The target is an anti-sigma factor antagonist from Petrotogaceae.

Target sequence: MDFTVDFSEKDSYYLIKVEGEIDAYHSATFKQKVKEKFAEPKFTKFVIDMSAVSYIDSAGLGAVVSLLKEARNLNKELVLAGLQSQVRKIFEMTKLDKIVKIVDTVEEA

Starting antibody Fv, numbered sequentially along each chain: VH: EVTLKESGPALVKPTQTLTLTCTFSGFSLSIADVLAGWIRQPPGKALEWLANILLEELKYYNPSLKNRLTISKDTSKNQVVLTMTNMDPVDTATYYCARSYDPPLDVWGQGTMVTVSS VL: DIQMTQSPSSLSASVGDRVTITCLASEDILYSVAWYQQKPGKAPKLLIYAARYLYSGVPSRFSGSGSGTDYTLTISSLQPEDFATYYCQQDLGLVFTFGGGTKVEIK

Predicted starting complex, target first:
Amino acid sequence: MDFTVDFSEKDSYYLIKVEGEIDAYHSATFKQKVKEKFAEPKFTKFVIDMSAVSYIDSAGLGAVVSLLKEARNLNKELVLAGLQSQVRKIFEMTKLDKIVKIVDTVEEA
Amino acid sequence: EVTLKESGPALVKPTQTLTLTCTFSGFSLSIADVLAGWIRQPPGKALEWLANILLEELKYYNPSLKNRLTISKDTSKNQVVLTMTNMDPVDTATYYCARSYDPPLDVWGQGTMVTVSS
Amino acid sequence: DIQMTQSPSSLSASVGDRVTITCLASEDILYSVAWYQQKPGKAPKLLIYAARYLYSGVPSRFSGSGSGTDYTLTISSLQPEDFATYYCQQDLGLVFTFGGGTKVEIK
């Protein structure tokens, strides 16, 4: 499965759809592509749709924390949506679910 | 060039608390989110992971040593600190700090030997 | 927590041999494996990350493979400088686990 990051604009927020594996190989690209979009001026809310993310390792988790800190520094809101069960378990194990907003679907963001 | 350097006592008596400091050079802990950690290696034995820190609210410990370990990050000094309580001769080891930034544990310190004896 | 069982614990081989070292994880770790080389008196050095990607500056004779619970480090043509101990390490979460190590000795 190829790793992809696709940006789109919705009615009240920016949507970033990620597919594949957020791991040590892809984490730099993931960080870069999402951080570039934080400059977009129309909305302050960014929803990362992770429903097609099959897994995440320590580098990927570090990337999510980096994005959260950048969003907070820029007064942007970051929301993760649609975590698959094993990815959700990793967020719970690492307590990242306590510091980043996670919703079941993009519609709930 | 990024380098890490461990510092602390070479000799500790049983029951004392060990404090080790890892100083980062060439990389700032204040402007980058980096996972920093500690690993030890008893003489002639395997590597054993001790702790990781990403943020002050995100700290992770080896479950078998959890009650004895505290890790912290001082971004103003560019340092990561490990405290290990109730030291015992079996804790004699070389202690390494290391960072994970994209690839895991990509930069290690040279290590510091800690001997625990009376 | 996730356990990593590394085998063999030691091996002897000649220069030019193909060497294979295996790590077995106690559960699926989804390619979240790194491999390290450690020479006596030195800190470990990263060789392979995410199960299969070569770290910068590492010779191409090193490669990684595997999936699920079974992962392998291969040295395609052993060189004299490859005498060392090798460790696997899982990083699926932010709690790490090392394998027991494999000491590679040159005949």

All structures and binding effects described here are computed predictions, not measurements.

## Candidate 1

Heavy Y60W replaces a tyrosine hydrogen-bonded to the backbone of target Thr94, while light S32D and G93D replace residues grazing target Tyr55 and Asp57, and Ser58 and Thr94, respectively. If these mutations are made, the binder is predicted to bind worse than the parent sequence, here the starting design. No reliable pose emerges, though added negative charge near target Asp57 may be unfavorable.

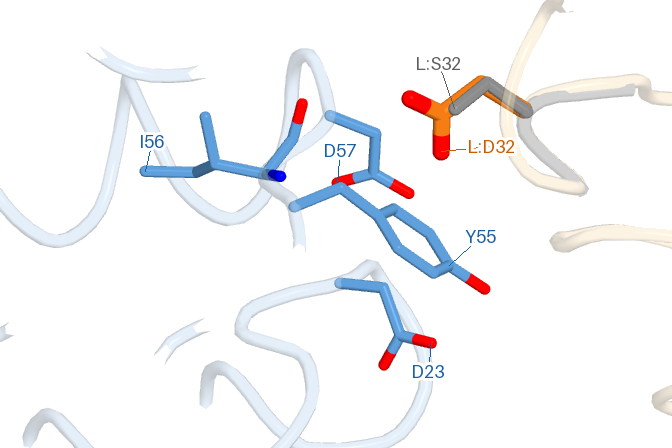
Light S32D, laid onto the parent pose near target Tyr55 and Asp57, with the old side chain gray, the new orange and target residues blue. Throughout, dashed lines are the polar contacts of just the one model drawn; the text goes by what most predictions agree on, which may be fewer bonds.

## Candidate 2

Light L30G and S32A alter residues beside target Tyr55, and light D91Y replaces an aspartate that bonds to target Ser58 but lies close to the like-charged Asp57. The binder bearing them is predicted to engage the target far more tightly, and becomes the parent sequence. Light Tyr91 packs against target Ala24 and Asp57, while the backbones of light residues 29, 31 and 32 hydrogen-bond to target Tyr55. Relieved repulsion and a better-seated loop probably share the credit.

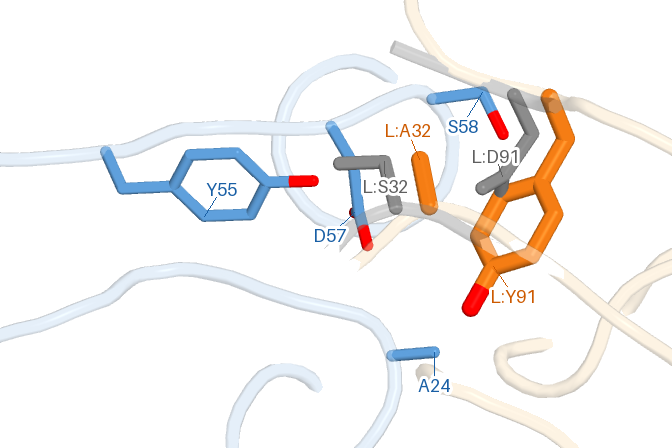
Light D91Y and S32A with target Ala24, Tyr55, Asp57 and Ser58.

## Candidate 3

Heavy L54V shortens a leucine on target Gly62 and Val65. Light L94S replaces another on target Ser58, Leu61 and Thr94, and light G30T and F96H alter marginal contacts. The predicted effect on engagement is a large reduction. The binder cannot be placed confidently, so lost hydrophobic packing is only a possible cause.

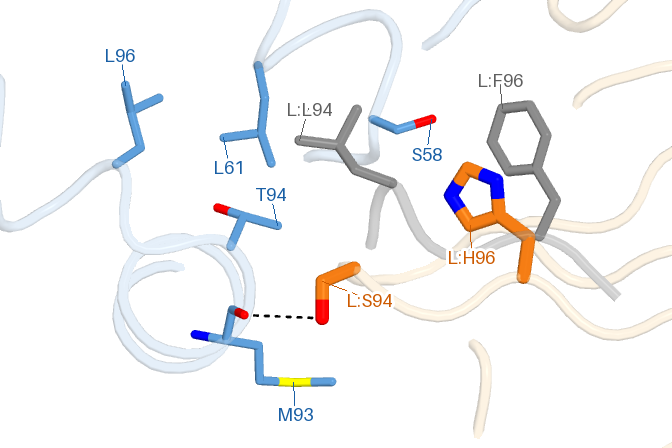
Light L94S and F96H with target Ser58, Leu61 and Thr94.

## Candidate 4

Heavy S30T, L54I and D102W change, respectively, a residue without steady contacts, the leuc­ine on target Gly62 and Val65, and an aspartate salt-bridged to target Lys31. With these mutations, the binder is expected to bind about equally well, so the parent sequence stays. Heavy Trp102 rests on target Ser58 and Ala59, and heavy Glu57 pairs with target Arg72, perhaps offsetting the lost bridge.

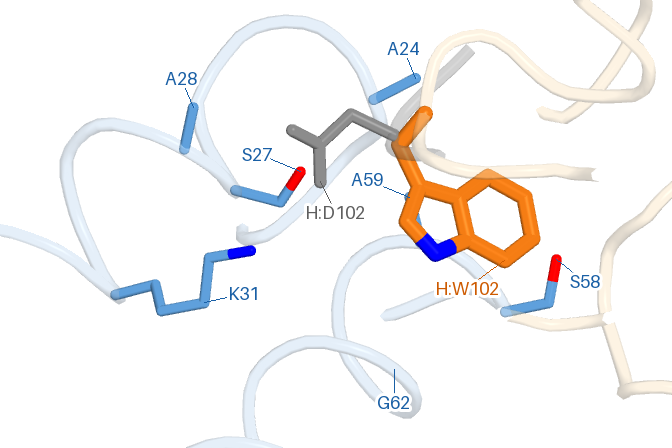
Heavy D102W with target Lys31, Ser58 and Ala59.

## Candidate 5

Light I29T and G30R alter the loop at target Tyr55, while light L94F and F96M change neighbors of target Ser58. This binder is predicted to engage far less tightly than the parent sequence. Light Arg30 reaches target Gln86 and light Phe94 keeps the leucine's partners, but light residue 29 loses its hydrogen bond and heavy Asp33 its salt bridge to target Lys69. These losses may contribute.

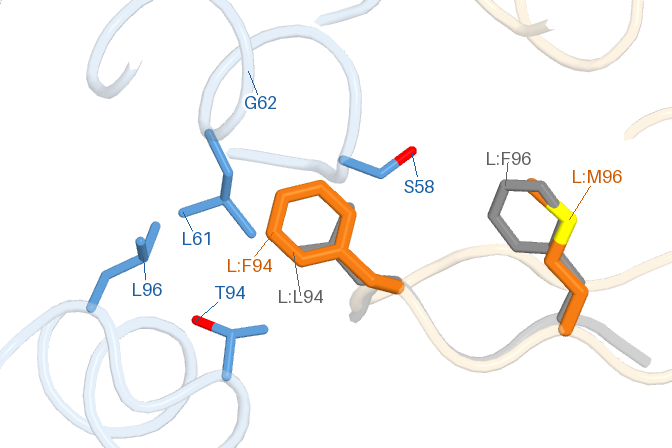
Light L94F and F96M with target Ser58, Leu61 and Thr94.

## Candidate 6

Heavy S30L changes a noncontacting residue, heavy L58H a leucine on target Leu96 and Ile99, and light Y49F a tyrosine on target Ala24 and Tyr25. Modelled engagement is reduced relative to the parent sequence. Both packing positions keep their partners, so contacts explain little, although histidine may suit the hydrophobic patch less well.

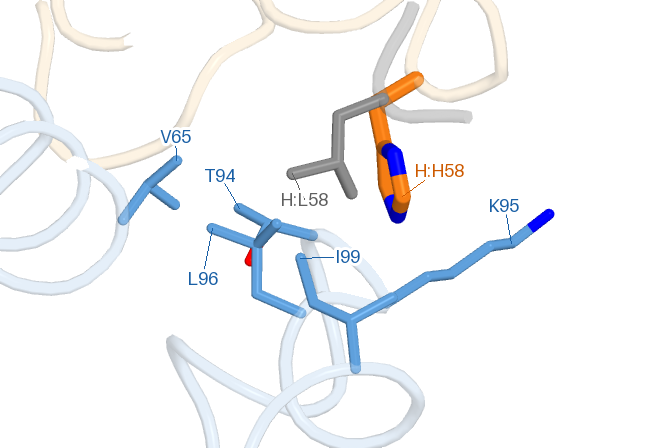
Heavy L58H with target Leu96 and Ile99.

## Candidate 7

Light G30L and G93F enlarge glycines that skim the target, light Y53N removes a ring from target Tyr25, and light L92Y replaces a leucine on target Tyr55 and Ile90. If these are made, the binder is predicted to bind far worse. No dependable pose results; crowding from adjacent new rings is one possibility.

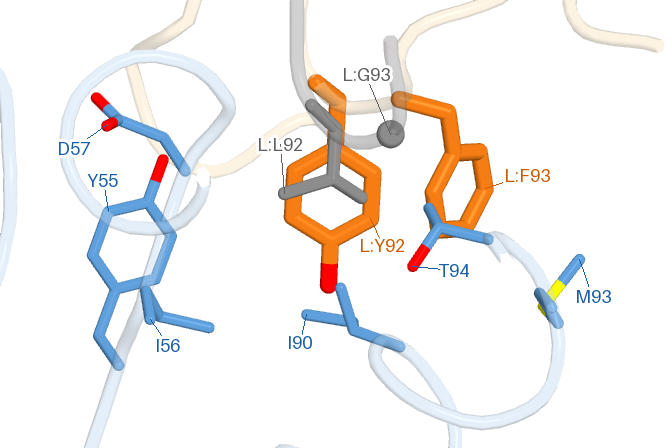
Light L92Y and G93F with target Tyr55, Ile90 and Met93.

## Candidate 8

Heavy D33G removes the salt bridge to target Lys69, while heavy S30F and light G30E and G93D change residues with little or no contact. The binder bearing them is expected to engage far less tightly than the parent sequence. It docks differently, with heavy Phe30 hydrogen-bonded through its backbone to target Ser58, suggesting that the original arrangement is destabilized.

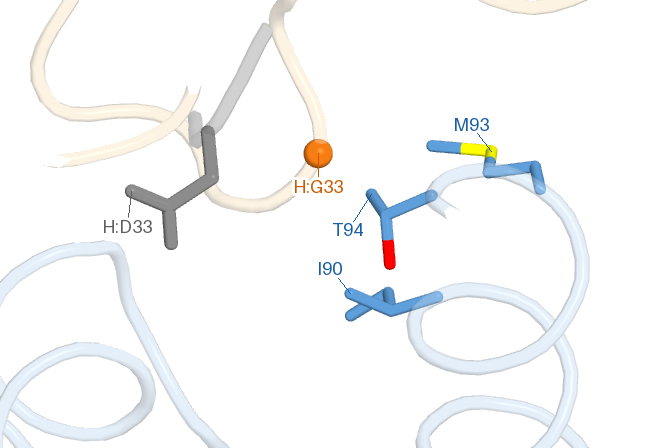
Heavy D33G with target Ile90, Met93 and Thr94, the parent binder laid onto the candidate's pose.

## Candidate 9

Heavy L55S replaces a contact with target Val65, and heavy D102H the partner of target Lys31. Light G93L and L94F enlarge residues near target Thr94. Predicted engagement improves, and this becomes the parent sequence. Light Leu93 now packs against target Ile90, Met93 and Thr94, light Phe94 retains the leucine's contacts, and heavy His102 touches target Ser27 and Ala28. Added hydrophobic burial plausibly outweighs the loss of salt bridges to target Lys31 and Lys69.

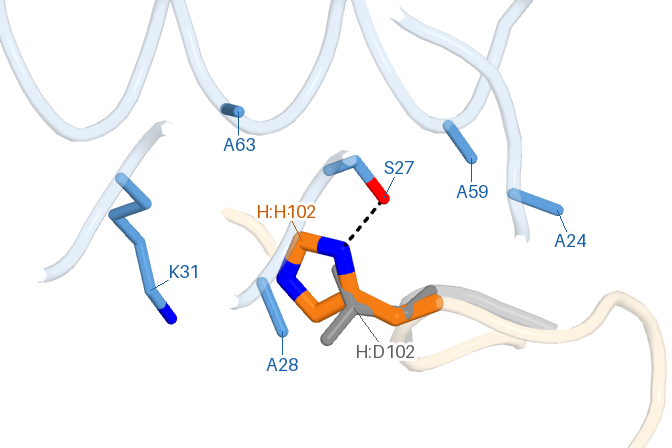
Heavy D102H with target Ser27, Ala28 and Lys31.

## Candidate 10

Heavy H102D replaces the histidine on target Ser27 and Ala28, heavy P103V a proline grazing target Ala24, and light Y31T a tyrosine touching target Glu21 and Tyr55. With these mutations, the binder is predicted to bind better, and all are carried forward. Heavy Asp102 regains the bridge to target Lys31, a likely contributor, while heavy Val103 stays marginal and light Thr31 preserves the backbone bond to target Tyr55.

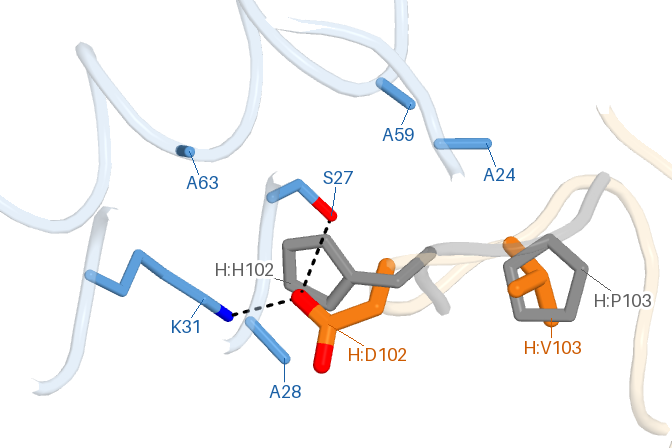
Heavy H102D and P103V with target Ala24, Ser27 and Lys31.

## Candidate 11

Heavy D102S removes that bridge, light Y91D the ring on target Ala24 and Asp57, and light L93N the leucine on target Ile90, Met93 and Thr94. This binder is expected to engage less tightly than the parent sequence. Packing fades at all three positions, and light Asp91 probably repels nearby target Asp57.

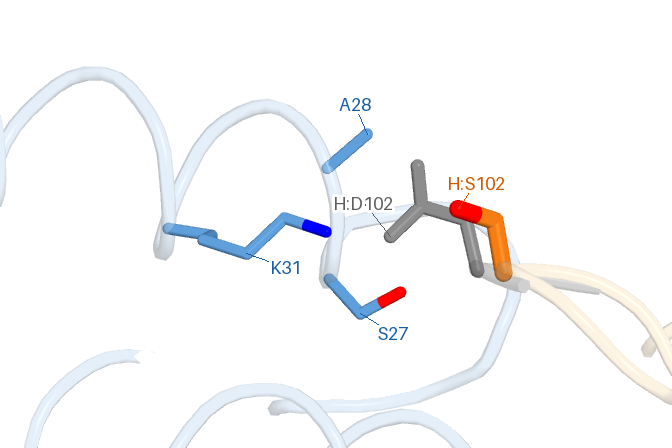
Heavy D102S with target Ser27, Ala28 and Lys31.

## Candidate 12

Heavy L54Y and Y60H alter contacts with target Val65 and Thr94. Light I29F changes a residue backbone-bonded to target Tyr55, and light L92P a leucine on target Tyr55, Asp57 and Ile90. Computed engagement falls sharply. The hydrogen bonds at heavy 60 and light 29 survive, but light Pro92 loses its packing and its backbone bond to target Ser58, perhaps because proline constrains the loop.

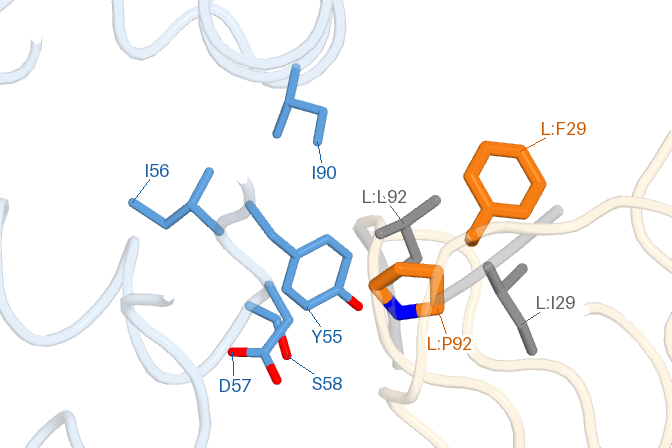
Light L92P and I29F with target Tyr55, Ser58 and Ile90.

## Candidate 13

Heavy L54Y changes the leucine on target Val65, light Y91N the ring on target Ala24 and Asp57, and light F96N a residue brushing target Ser58. If these are made, the binder is predicted to bind worse. Light Asn91 keeps the backbone bonds to target Ser58 but loses the packing, suggesting that tyrosine offers more than neutrality.

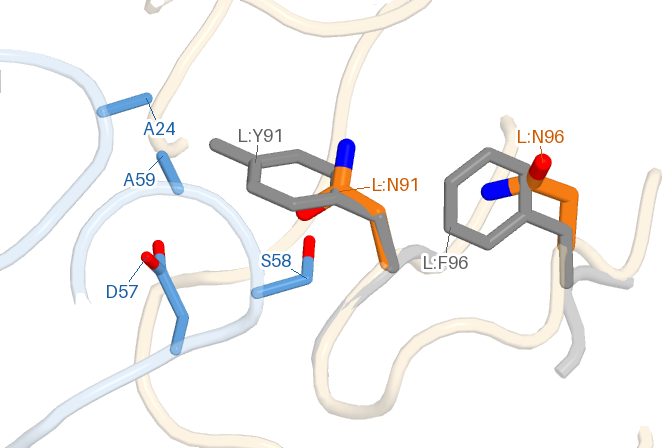
Light Y91N and F96N with target Ala24, Asp57 and Ser58.

## Candidate 14

Light Y55Q changes a noncontacting residue, while light L93N and F94L alter the pair packed around target Thr94. The binder bearing them is predicted to engage less tightly than the parent sequence. Light Leu94 keeps the same partners, whereas light Asn93 only skims target Ile90, Met93 and Thr94, making it the likelier cause.

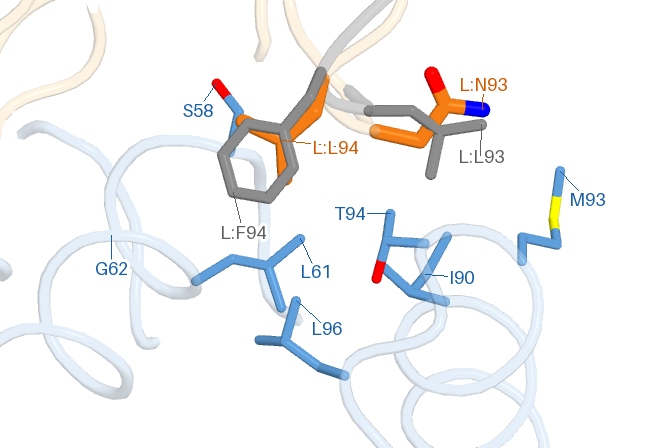
Light F94L and L93N with target Leu61, Ile90, Met93 and Thr94.

## Candidate 15

Heavy L54Y, at target Val65, joins light Y49K, at target Ala24 and Tyr25, and light L92N, at target Tyr55, Asp57 and Ile90. The predicted effect is greatly reduced engagement. Heavy Tyr54 still packs, but light Lys49 hardly reaches the target and light Asn92 keeps only its backbone bond. Losing both light-chain patches probably accounts for much of the drop.

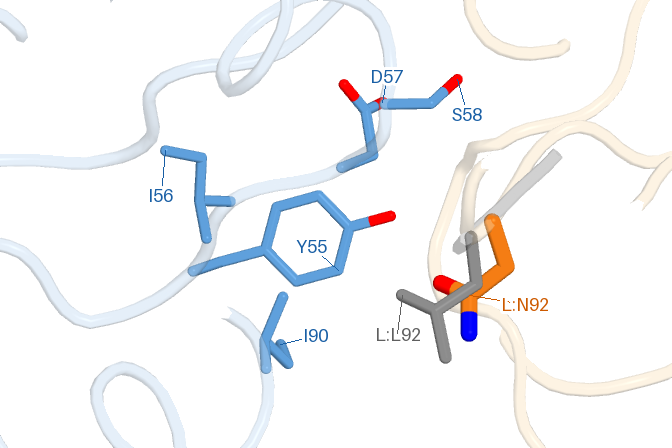
Light L92N with target Tyr55, Asp57 and Ile90.

## Candidate 16

Heavy L58V and Y60T shorten residues on target Leu96 and Thr94. Light Y53F changes the ring on target Tyr25, and light F94Q the ring on target Ser58, Leu61 and Thr94. With these mutations, the binder is expected to bind far worse. Both heavy positions largely disengage, and light Gln94 leaves target Leu61. Its new hydrogen bond to target Ser58 apparently cannot compensate.

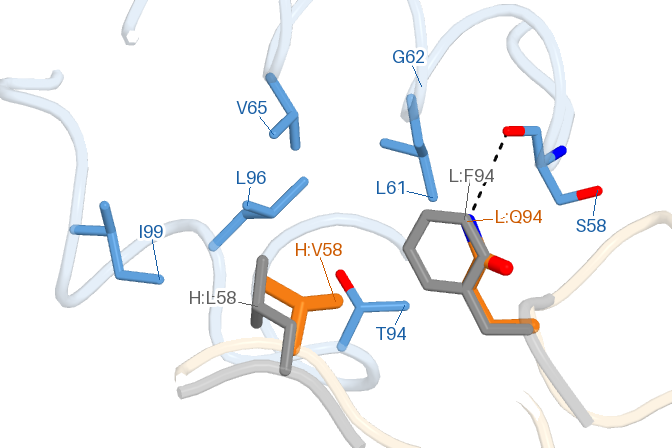
Light F94Q and heavy L58V with target Ser58, Leu61, Thr94 and Leu96.

## Candidate 17

Heavy L58F and D102I replace partners of target Leu96 and Lys31, while light Y91N and L93Q replace partners of target Ala24 and Ile90. This binder is modelled to engage less tightly than the parent sequence. Heavy Phe58 adds contacts with target Lys95 and Ile99, but the missing salt bridge and thinner light-chain packing seem to cost more.

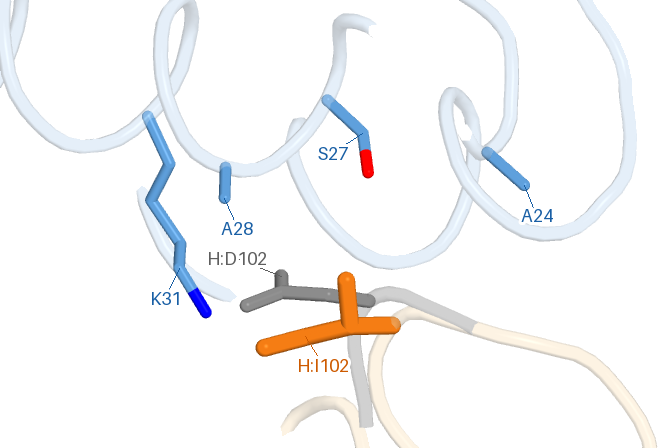
Heavy D102I with target Ser27, Ala28 and Lys31.

## Candidate 18

Light T31Y and A32S change residues backbone-bonded to target Tyr55, and light Y91D removes the ring on target Ala24 and Asp57. Predicted engagement is greatly reduced relative to the parent sequence. Light Ser32 adds a hydrogen bond to target Tyr55, but neither it nor light Asp91 packs against target Asp57. Lost packing and an acid facing this site are plausible causes.

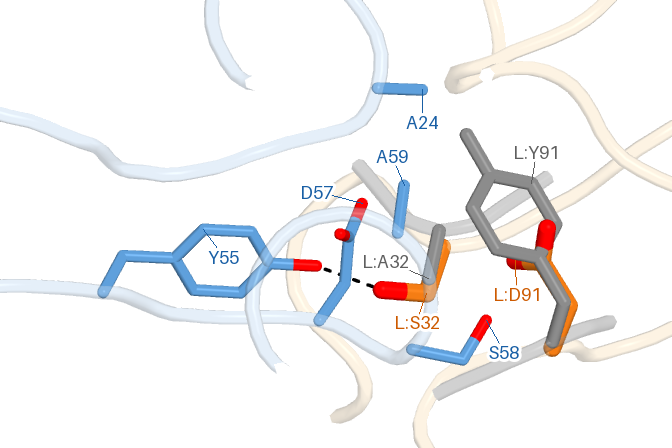
Light Y91D and A32S with target Ala24, Tyr55 and Asp57.

## What the predictions favor

Candidate 10 is the overall best, predicted to bind far better than the start. It carries heavy L55S and P103V with light L30G, Y31T, S32A, D91Y, G93L and L94F.

Final sequence: VH: EVTLKESGPALVKPTQTLTLTCTFSGFSLSIADVLAGWIRQPPGKALEWLANILSEELKYYNPSLKNRLTISKDTSKNQVVLTMTNMDPVDTATYYCARSYDVPLDVWGQGTMVTVSS VL: DIQMTQSPSSLSASVGDRVTITCLASEDIGTAVAWYQQKPGKAPKLLIYAARYLYSGVPSRFSGSGSGTDYTLTISSLQPEDFATYYCQQYLLFVFTFGGGTKVEIK

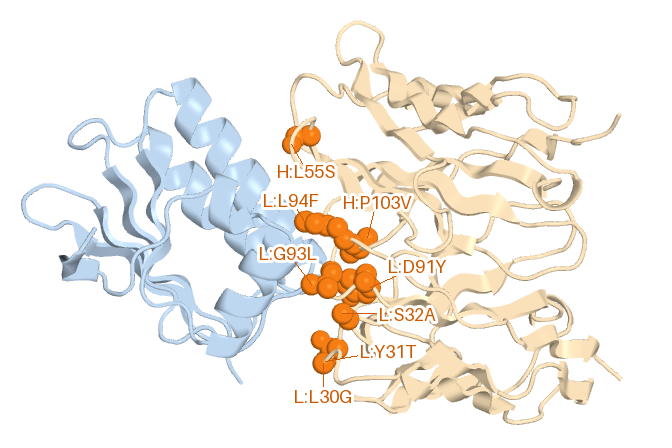
The final complex, with the target pale blue, the binder pale orange and side chains that differ from the start as orange spheres.

Because mutations come in groups, individual preferences remain inferences. The predictions chiefly favor a hydrophobic light CDR3: Tyr91 against target Ala24 and Asp57, Leu92 and Leu93 around target Ile90, and phenylalanine or perhaps leucine at light 94 against target Leu61. Backbone hydrogen bonds anchor this loop to target Ser58, and light CDR1, with small residues at 30 and 32, to target Tyr55.

Around that core, they favor aromatic rings at light 49 and 53 on target Tyr25, leucines at heavy 54 and 58 on target Val65 and Leu96, and heavy Tyr60 on target Thr94. Aspartates at heavy 33 and 102 complement target Lys69 and Lys31, though neither bridge appears indispensable. The things to avoid are acids near target Asp57, small polar or amide side chains at light 91 through 94, and proline at light 92.